# Substitutions in a minibinder against a putative nucleotidyltransferase

The target is a putative nucleotidyltransferase from Gammaproteobacteria.

Target sequence: MSPDVTKHPDIEKISELLAGFPHIRLAALFGSMARGAARPDSDIDVAVQADKELSADERIAITEAIALAFNRPVDLVDLRTVGQPLLDQIVSTAVQVIGTRHQWGDLIYRNIMENEDFVPYQKRILEGRRKAWMSNS

Starting binder sequence: PLSKAKKAEISAEMGELIKRSPEAQHMLAAVYNFVMSSDDPDDSEIFTWLIRAIAKKSGGKEDEAERLLQ

Modelled complex:
């Protein structure tokens, strides 16, 4: 990772673009851009949380705005509906671009409560055996 | 910002929790980085929340986590 990912010019540009969508309360970049490993043709991976689950029209509008500004494909994730393991990837590696520290803390909290990697060792062994039986059935 | 003494206390408490629940290390690292980069003393409330969540999820004792956060 670059020493200071928050000063990457693309991060500032994304933040400005998303400010034009006033219903977005929390946003983050993840994937190769967050790692400082983006290539010129890399997808732009963006996670957002608005007041409600994004409609199809809202997804299109946000995706198009970013894609037009960067001339690159955009992978847009709605944080209100995202599941594991993608939520864990976002919490662990993303760079927050919109929102408060409290809102980011809430996202970390949600990730803790939803992450199956914390399931006690004994429970995971039993769950693995049950899943194996169901898969063979 | 949180004092150096308070940050050292937090670090020691998280180390003890990792000894009991090594699988929690991934989540504790994220919480540690979030708290230690803070310039806002009110973030300690968020830290308490997140540590309690990790302790509870790891099958740890919720009362013990609260004592560590004193």
């Amino acid at each position: 990772m670059s020493p200071d990912v928050t000063k990457h010019p693309d991060i500032e540009k994304i933040s400005e673009l998303l400010a034009g969508f006033p219903h977005i309360r929390l946003a983050a970049l993840f994937g190769s851009m967050a790692r400082g490993a983006a290539r010129p043709d890399s997808d732009i991976d963006v996670a957002v949380q608005a007041d409600k689950e994004l409609s199809a029209d809202e997804r299109i509008a946000i995706t198009e705005a970013i894609a037009l500004a960067f001339n690159r494909p955009v992978d847009l994730v709605d944080l209100r509906t995202v599941g594991q393991p993608l939520l864990d990837q976002i919490v662990s590696t993303a760079v927050q671009v919109i929102g408060t520290r409290h809102q980011w803390g809430d996202l970390i909290y949600r990730n803790i409560m939803e992450n199956e990697d914390f399931v006690p060792y004994q429970k995971r062994i039993l769950e693995g055996r049950r899943k194996a039986w169901m898969s063979n059935s | 910002p949180l004092s150096k003494a308070k940050k050292a206390e937090i670090s020691a408490e998280m180390g003890e929790l990792i000894k009991r629940s090594p699988e929690a290390q991934h989540m504790l690292a994220a919480v540690y980085n979030f708290v230690m980069s803070s310039d806002d003393p009110d973030d300690s409330e968020i830290f308490t929340w997140l540590i309690r969540a990790i302790a509870k999820k790891s099958g740890g004792k919720e009362d013990e986590a609260e004592r560590l956060l004193q």

Every structure here is predicted, and every ranking is computed from the modelled interface rather than measured.

1. What happens with asparagine in place of the binder's His26, a second-helix residue that hydrogen-bonds to the target's Asp88 and Ser92? The mutant ranks lower than the starting design, which remains the current lead. The prediction finds no reliable placement for it on the target. Asparagine can also form hydrogen bonds, but it may be too short to reach the same partners.

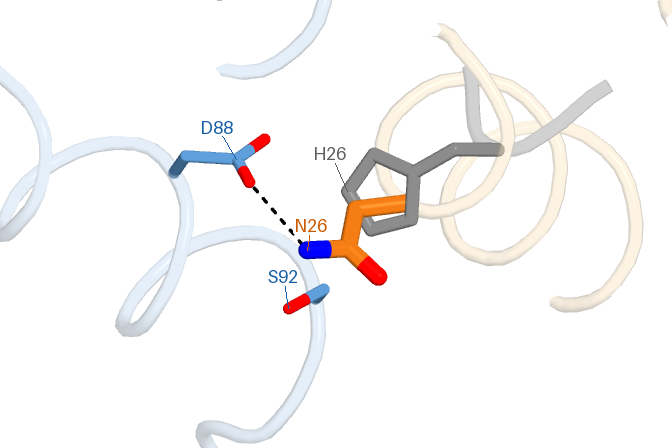
Asparagine in place of His26, with the old side chain in gray, the new one in orange and the target's Asp88 and Ser92 in blue. These views use one predicted model apiece and draw its polar contacts as dashes; only those that persist from model to model count as bonds in the text.

2. In the binder's third helix, Leu50 rests against the target's Ile108, Tyr109 and Ile112. How does lysine fare in its place? It ranks lower than the current lead, and its position on the target is uncertain. A likely reason is that a charged group is costly to bury among these largely nonpolar side chains.

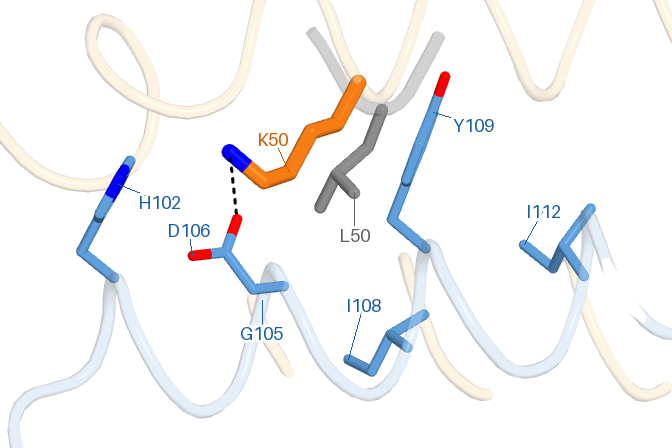
Lysine in place of Leu50, with target residues including Ile108, Tyr109 and Ile112.

3. What about isoleucine in place of Ala30, which sits in the binder's second helix without a consistent target contact? This mutant ranks far higher and becomes the current lead. Ile30 nestles against the target's Val91, Ser92 and Ile108, and the binder shifts: its Trp49 gains contact with target Gly105 and its Lys57 with target Met113, while its Leu50 leaves target Ile112. The larger, branched side chain probably fills a mostly hydrophobic space that alanine leaves empty.

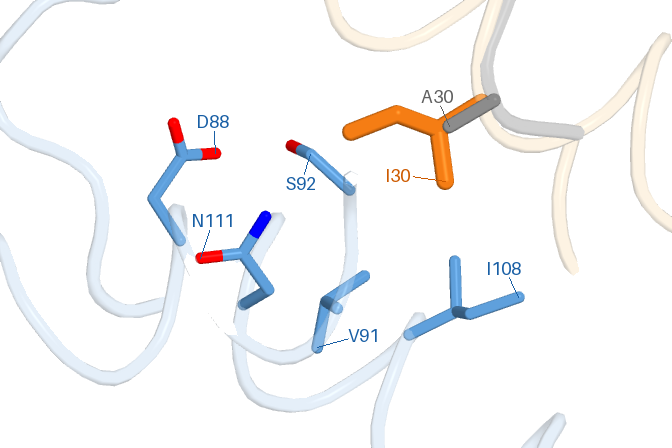
Isoleucine in place of Ala30 near target Val91, Ser92 and Ile108, with the old binder overlaid on the new pose.

4. The binder's Pro22, early in the second helix, has no regular partner on the target. Does glutamine in its place matter? It does, and the mutant ranks lower. Gln22 only grazes the target's Phe118 and Val119, while the binder moves, separating its Ala53 from target Ile112 and its Lys57 from target Phe118. Proline restricts the backbone, so it may help position the helix without touching the target itself.

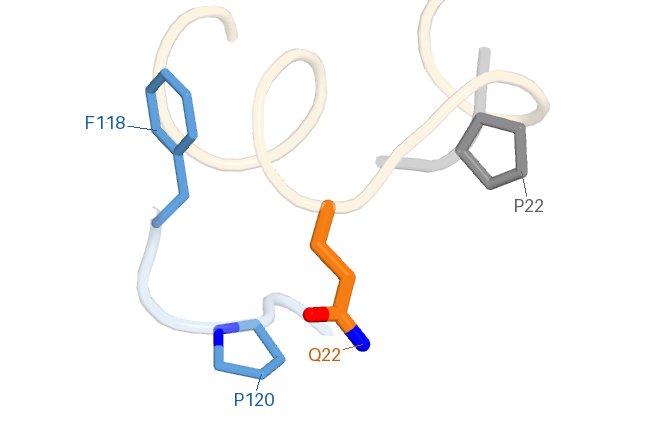
Glutamine in place of Pro22 near target Phe118 and Pro120, with the old binder overlaid on the new pose.

5. How does arginine do in place of the binder's Leu50, which in the current lead lies against the target's Gly105, Ile108 and Tyr109? The result ranks far lower, with no dependable model of the complex. Lysine and arginine both bring a positive charge to this site, and their shared outcome suggests that the patch needs an uncharged, hydrophobic partner.

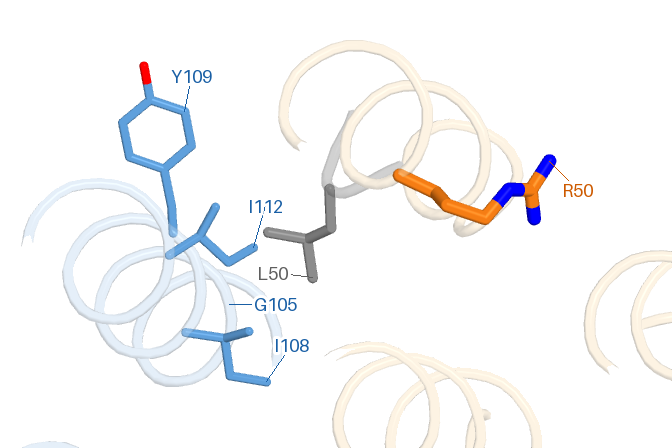
Arginine in place of Leu50 near target Gly105, Ile108 and Tyr109, with the mutant overlaid on the earlier pose.

6. What does a charge reversal do, with arginine in place of Asp42, a residue of the binder's third helix that keeps no stable hold on the target? The ranking is about the same, and the current lead stays. Arg42 finds no lasting partner either, which may be why the sign of the charge matters so little.

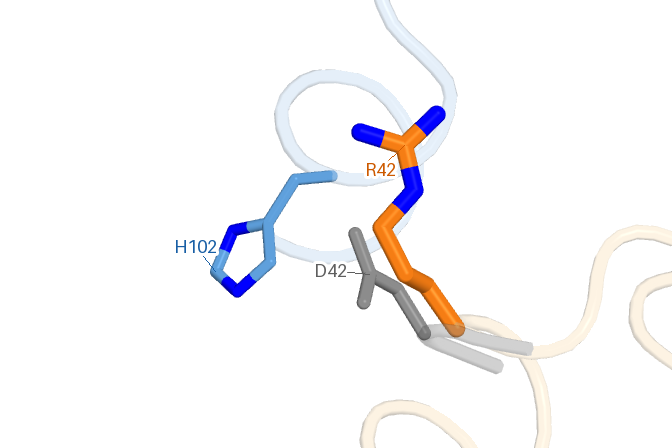
Arginine in place of Asp42, shown with the target's His102.

7. Ala53, in the binder's third helix, fits against the target's Tyr109 and Ile112. What follows from leucine in its place? The mutant ranks far lower. Leu53 reaches the target's Ile112, Phe118 and Leu126, but the binder is displaced. Its Leu50 loses target Ile108, and its Lys57 loses both the contact with target Ile112 and a hydrogen bond to the backbone of target Met113, although its Phe34 gains target Gly105. A small side chain here seems to let the helix sit snugly.

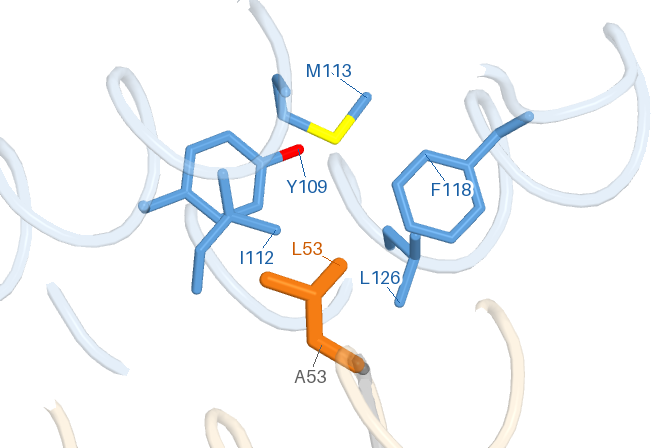
Leucine in place of Ala53 near target Tyr109, Ile112, Phe118 and Leu126, with the old binder overlaid on the new pose.

8. Does anything change with arginine in place of Lys56, a position in the binder's third helix with no persistent target contact? This mutant ranks about level with the current lead and is not carried forward. Arg56 keeps the positive charge and likewise does not engage the target, so the interface presumably sees little difference.

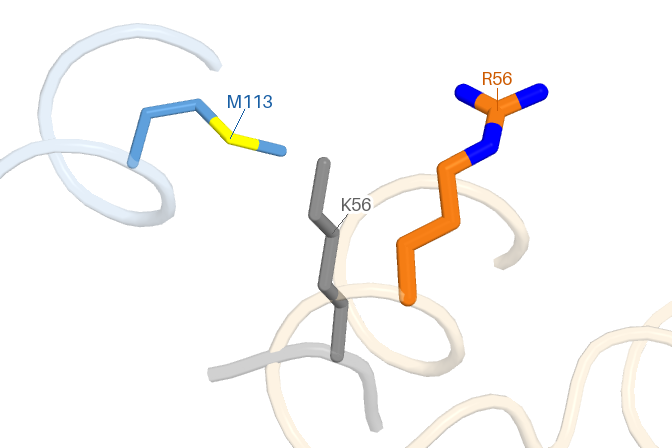
Arginine in place of Lys56, shown with the target's Met113.

9. The binder's Met27, in the second helix, lies among the target's Asn111, Ile112, Asn115 and Phe118. Where does glutamine in its place rank? It comes out about even, so methionine stays. Gln27 still touches the target's Ile112 and Phe118 and forms hydrogen bonds to its Asp88 and Asn111, while binder Lys57 stops leaning on target Ile112 and Met113. The new polar bonds may roughly repay the lost packing.

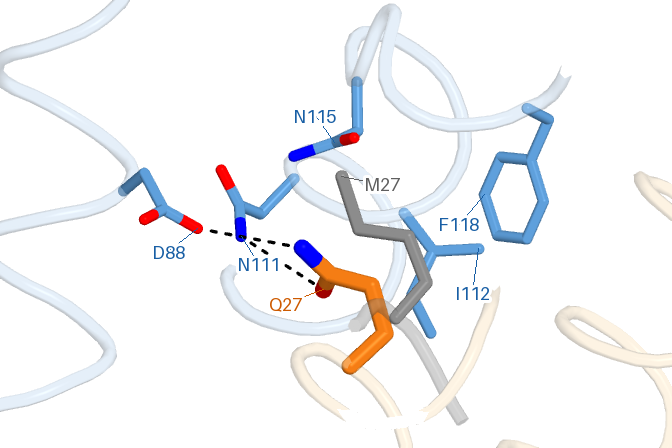
Glutamine in place of Met27, with target Asp88, Asn111, Ile112, Asn115 and Phe118.

10. What is the effect of serine in place of Ile46, which extends from the binder's third helix to the target's Arg101 and His102? The ranking hardly moves, and the current lead is kept. Ser46 makes no consistent contact, and binder Trp49 loses target Asp106. However, the binder resettles so that its Glu23, Phe34 and Phe47 meet the target's Phe118, Gly105 and Arg101, respectively, which may offset the losses.

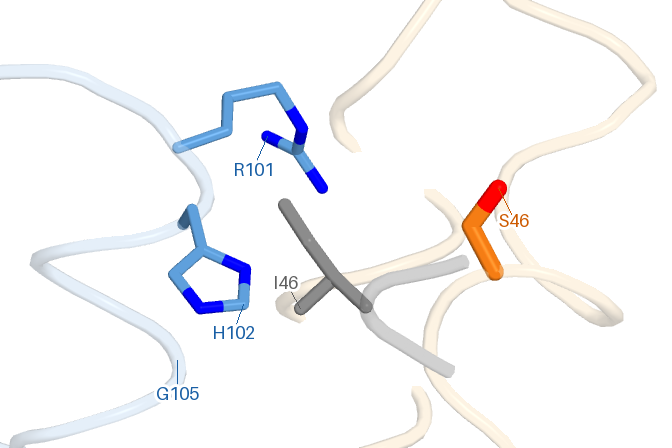
Serine in place of Ile46, with target Arg101, His102 and Gly105.

11. The binder's Ile30 sits against the target's Val91, Ser92 and Ile108. How does lysine in its place compare? It ranks far lower, and the prediction cannot settle on how the proteins meet. Alongside the comparison with alanine, this suggests that the site favors nonpolar bulk. Lysine has the size, but its charged tip would probably have to give up water to fit there.

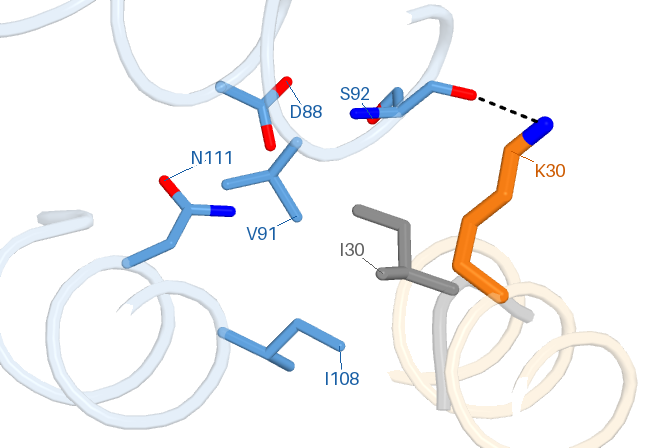
Lysine in place of Ile30, with target residues including Val91, Ser92 and Ile108.

12. What comes of threonine in place of Ile54, a residue of the binder's third helix that presses on the target's Ile112 and Phe118? The mutant ranks lower. Thr54 only brushes those residues, though binder Phe34 picks up target Gly105. Threonine is branched like isoleucine but shorter and more polar, so it probably covers this hydrophobic surface less well.

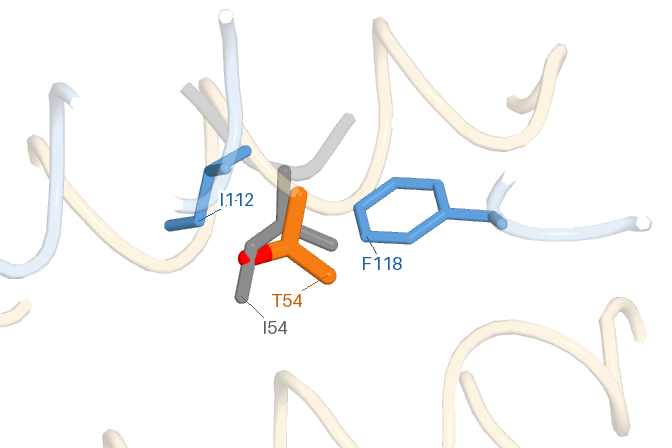
Threonine in place of Ile54, with target Ile112 and Phe118.

13. Glu45, also in the binder's third helix, has no sustained contact with the target. How does threonine do in its place? The rank is essentially unchanged, and the substitution is left behind. The binder shifts and its Ser38 gains a hydrogen bond to target Arg101, but Thr45 itself stays unengaged, suggesting that this position contributes little.

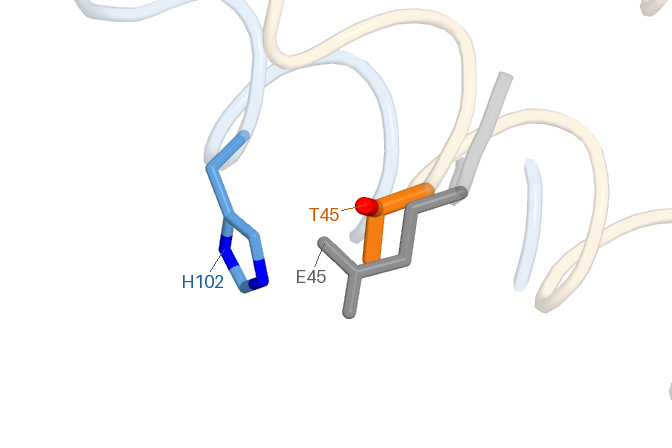
Threonine in place of Glu45, shown with the target's His102.

14. What about methionine in place of Glu64, in the binder's fourth helix and without a regular target partner? The mutant ranks alongside the current lead, which stays. Met64 makes no stable contact, and a hydrogen bond from binder Ser38 to target Arg101 again appears without a clear benefit. The position is probably too far from the target for a hydrophobic side chain to help.

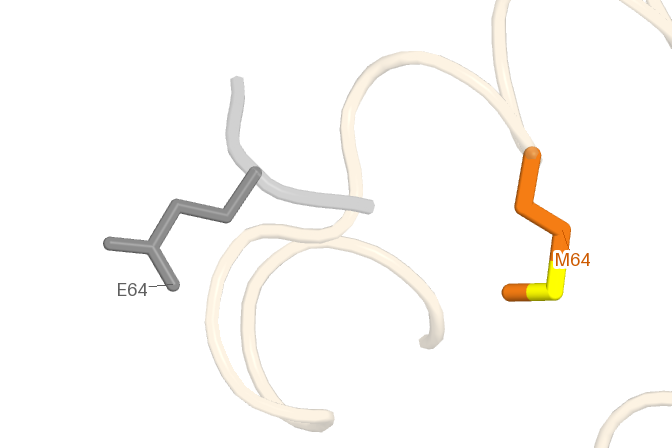
Methionine in place of Glu64, with the old binder overlaid on the new pose and no target residue near enough to draw.

15. Late in the binder's third helix, Ser58 just skims the target's Phe118. What does glutamine do in its place? This mutant ranks higher and takes over as the current lead. Gln58 lies against Phe118 and makes a backbone hydrogen bond with target Lys123. Next door, binder Lys57 trades its contact with target Ile112 for a salt bridge to target Glu116. The longer side chain plausibly spans a gap that serine cannot.

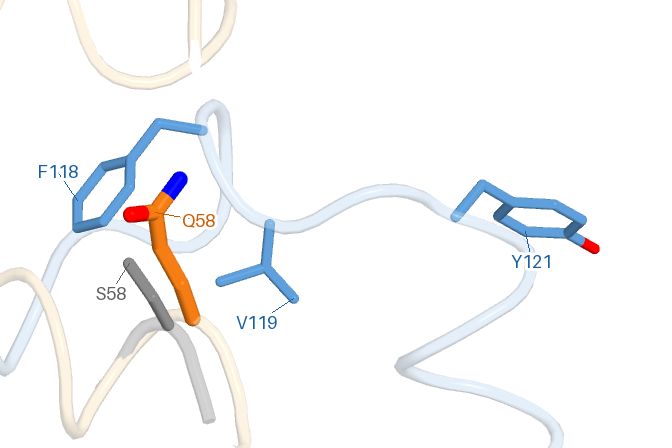
Glutamine in place of Ser58, with target Phe118, Val119 and Tyr121.

16. Phe34, in the binder's second helix, contacts the target's Arg101, Trp104 and Ile108 and shares a backbone hydrogen bond with Arg101. How does leucine fare in its place? It ranks far lower. Leu34 retains only the packing against Arg101. Other contacts rearrange, with binder Asp43 replacing Asp40 against Arg101 and binder Lys57 leaving target Glu116 for Ile112. Hydrophobicity alone seems insufficient, and the broad aromatic ring is probably what reaches Trp104 and Ile108.

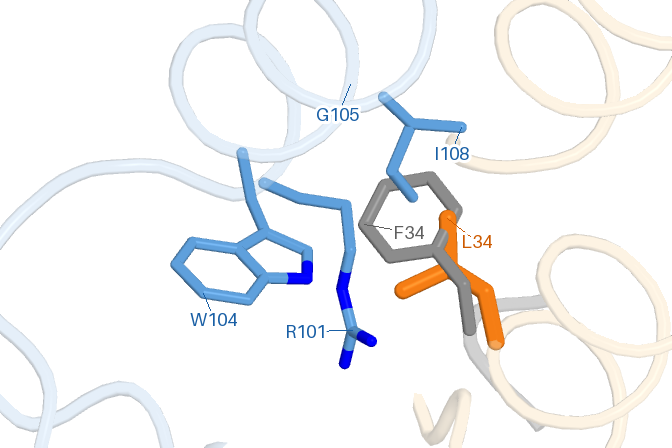
Leucine in place of Phe34, with target Arg101, Trp104, Gly105 and Ile108.

17. What happens with arginine in place of Trp49, which covers the target's Gly105, Asp106 and Tyr109 from the binder's third helix? The design ranks lower. Arg49 forms a salt bridge with Asp106 and still meets Tyr109, while binder Phe34 takes over the Gly105 contact. Binder Ser38 gains target Arg101, and binder Lys57 loses target Val119. The charge pair apparently does not make up for the wide, flat surface of tryptophan.

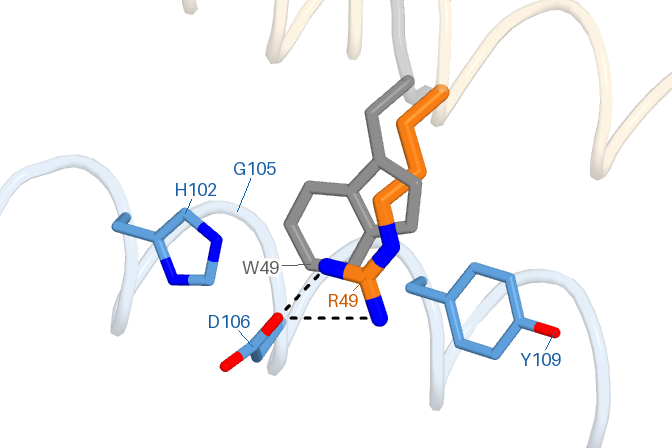
Arginine in place of Trp49, with target His102, Gly105, Asp106 and Tyr109.

18. Arg20 lies in a binder loop and makes no lasting target contact. Where does aspartate in its place rank? It ranks higher, making this mutant the current lead. Asp20 comes only lightly into contact with target Arg124. Binder Glu23 now meets target Asp117, and the backbones of binder Gln58 and target Tyr121 form a hydrogen bond. Binder Lys57 exchanges target Glu116 and Val119 for Ile112, and binder Ser37 loses its hydrogen bond to target Arg101. A negative charge may suit the neighborhood of Arg124 better than a positive one, but so faint a contact does not establish the cause.

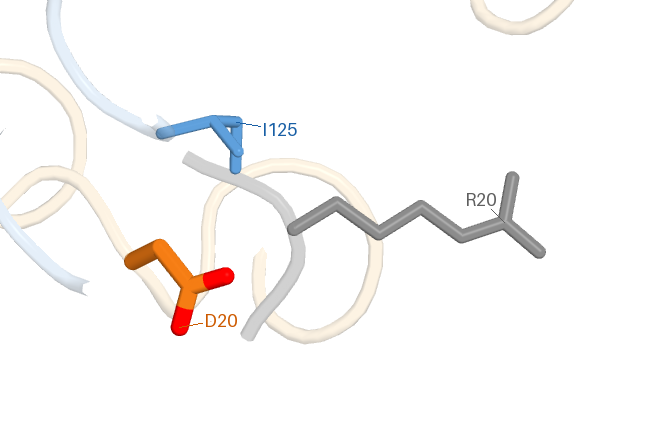
Aspartate in place of Arg20 near target Ile125, with the old binder overlaid on the new pose.

19. How does leucine do in place of the binder's Met27, which still touches the target's Asn111, Ile112, Asn115 and Phe118? The two designs rank about equally, and methionine is retained. Leu27 keeps Ile112 and Asn115 only. Binder Glu23 loses target Asp117, binder Lys57 loses target Phe118, and binder Gln58 loses its backbone bond to target Tyr121. The contacts do not explain why the rank holds, but the result agrees with the tolerance for glutamine here.

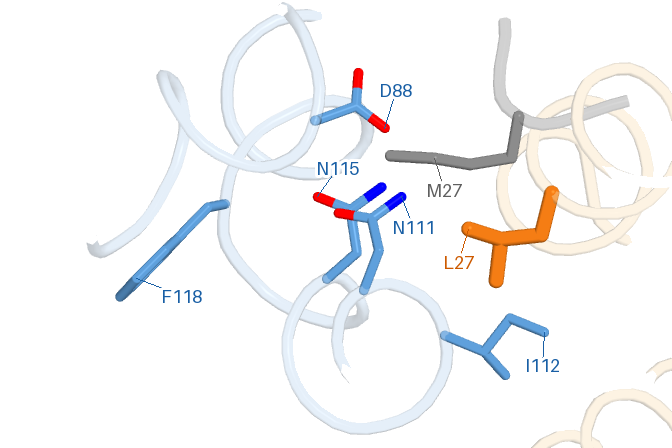
Leucine in place of Met27, with target residues including Asn111, Ile112, Asn115 and Phe118.

The best design overall is mutant 18, which carries aspartate in place of Arg20, isoleucine in place of Ala30 and glutamine in place of Ser58. It ranks far higher than the starting design, and its interface is predicted with confidence.

Final binder sequence: PLSKAKKAEISAEMGELIKDSPEAQHMLAIVYNFVMSSDDPDDSEIFTWLIRAIAKKQGGKEDEAERLLQ

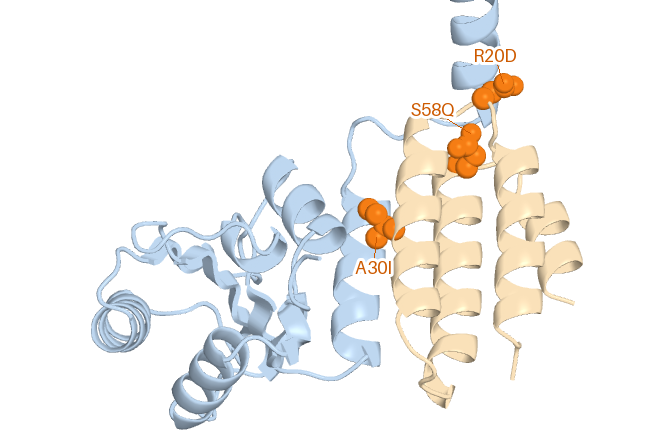
The whole final complex, with the target in pale blue, the binder in pale orange and the side chains that differ from the start as orange spheres.

Against this target, the predictions favor a binder whose second and third helices cover the largely nonpolar surface formed by the target's Val91, Trp104, Ile108, Tyr109, Ile112 and Phe118. On the binder, that means substantial aliphatic side chains at Ile30, Leu50 and Ile54, aromatic rings at Phe34 and Trp49, and a small residue at Ala53. Around this core, they favor His26 for hydrogen bonding to target Asp88, Gln58 beside target Tyr121, Asp20 in the loop and Pro22 early in the second helix.

There is more freedom at binder position 27, where methionine, glutamine and leucine rank alike, and the substitutions tried at 42, 45, 46, 56 and 64 make little difference. For stronger predicted binding, avoid a positive charge at 30 or 50, extra bulk at 53, a shorter polar side chain at 26 or 54, and the loss of the proline at 22 or the aromatic ring at 34 or 49.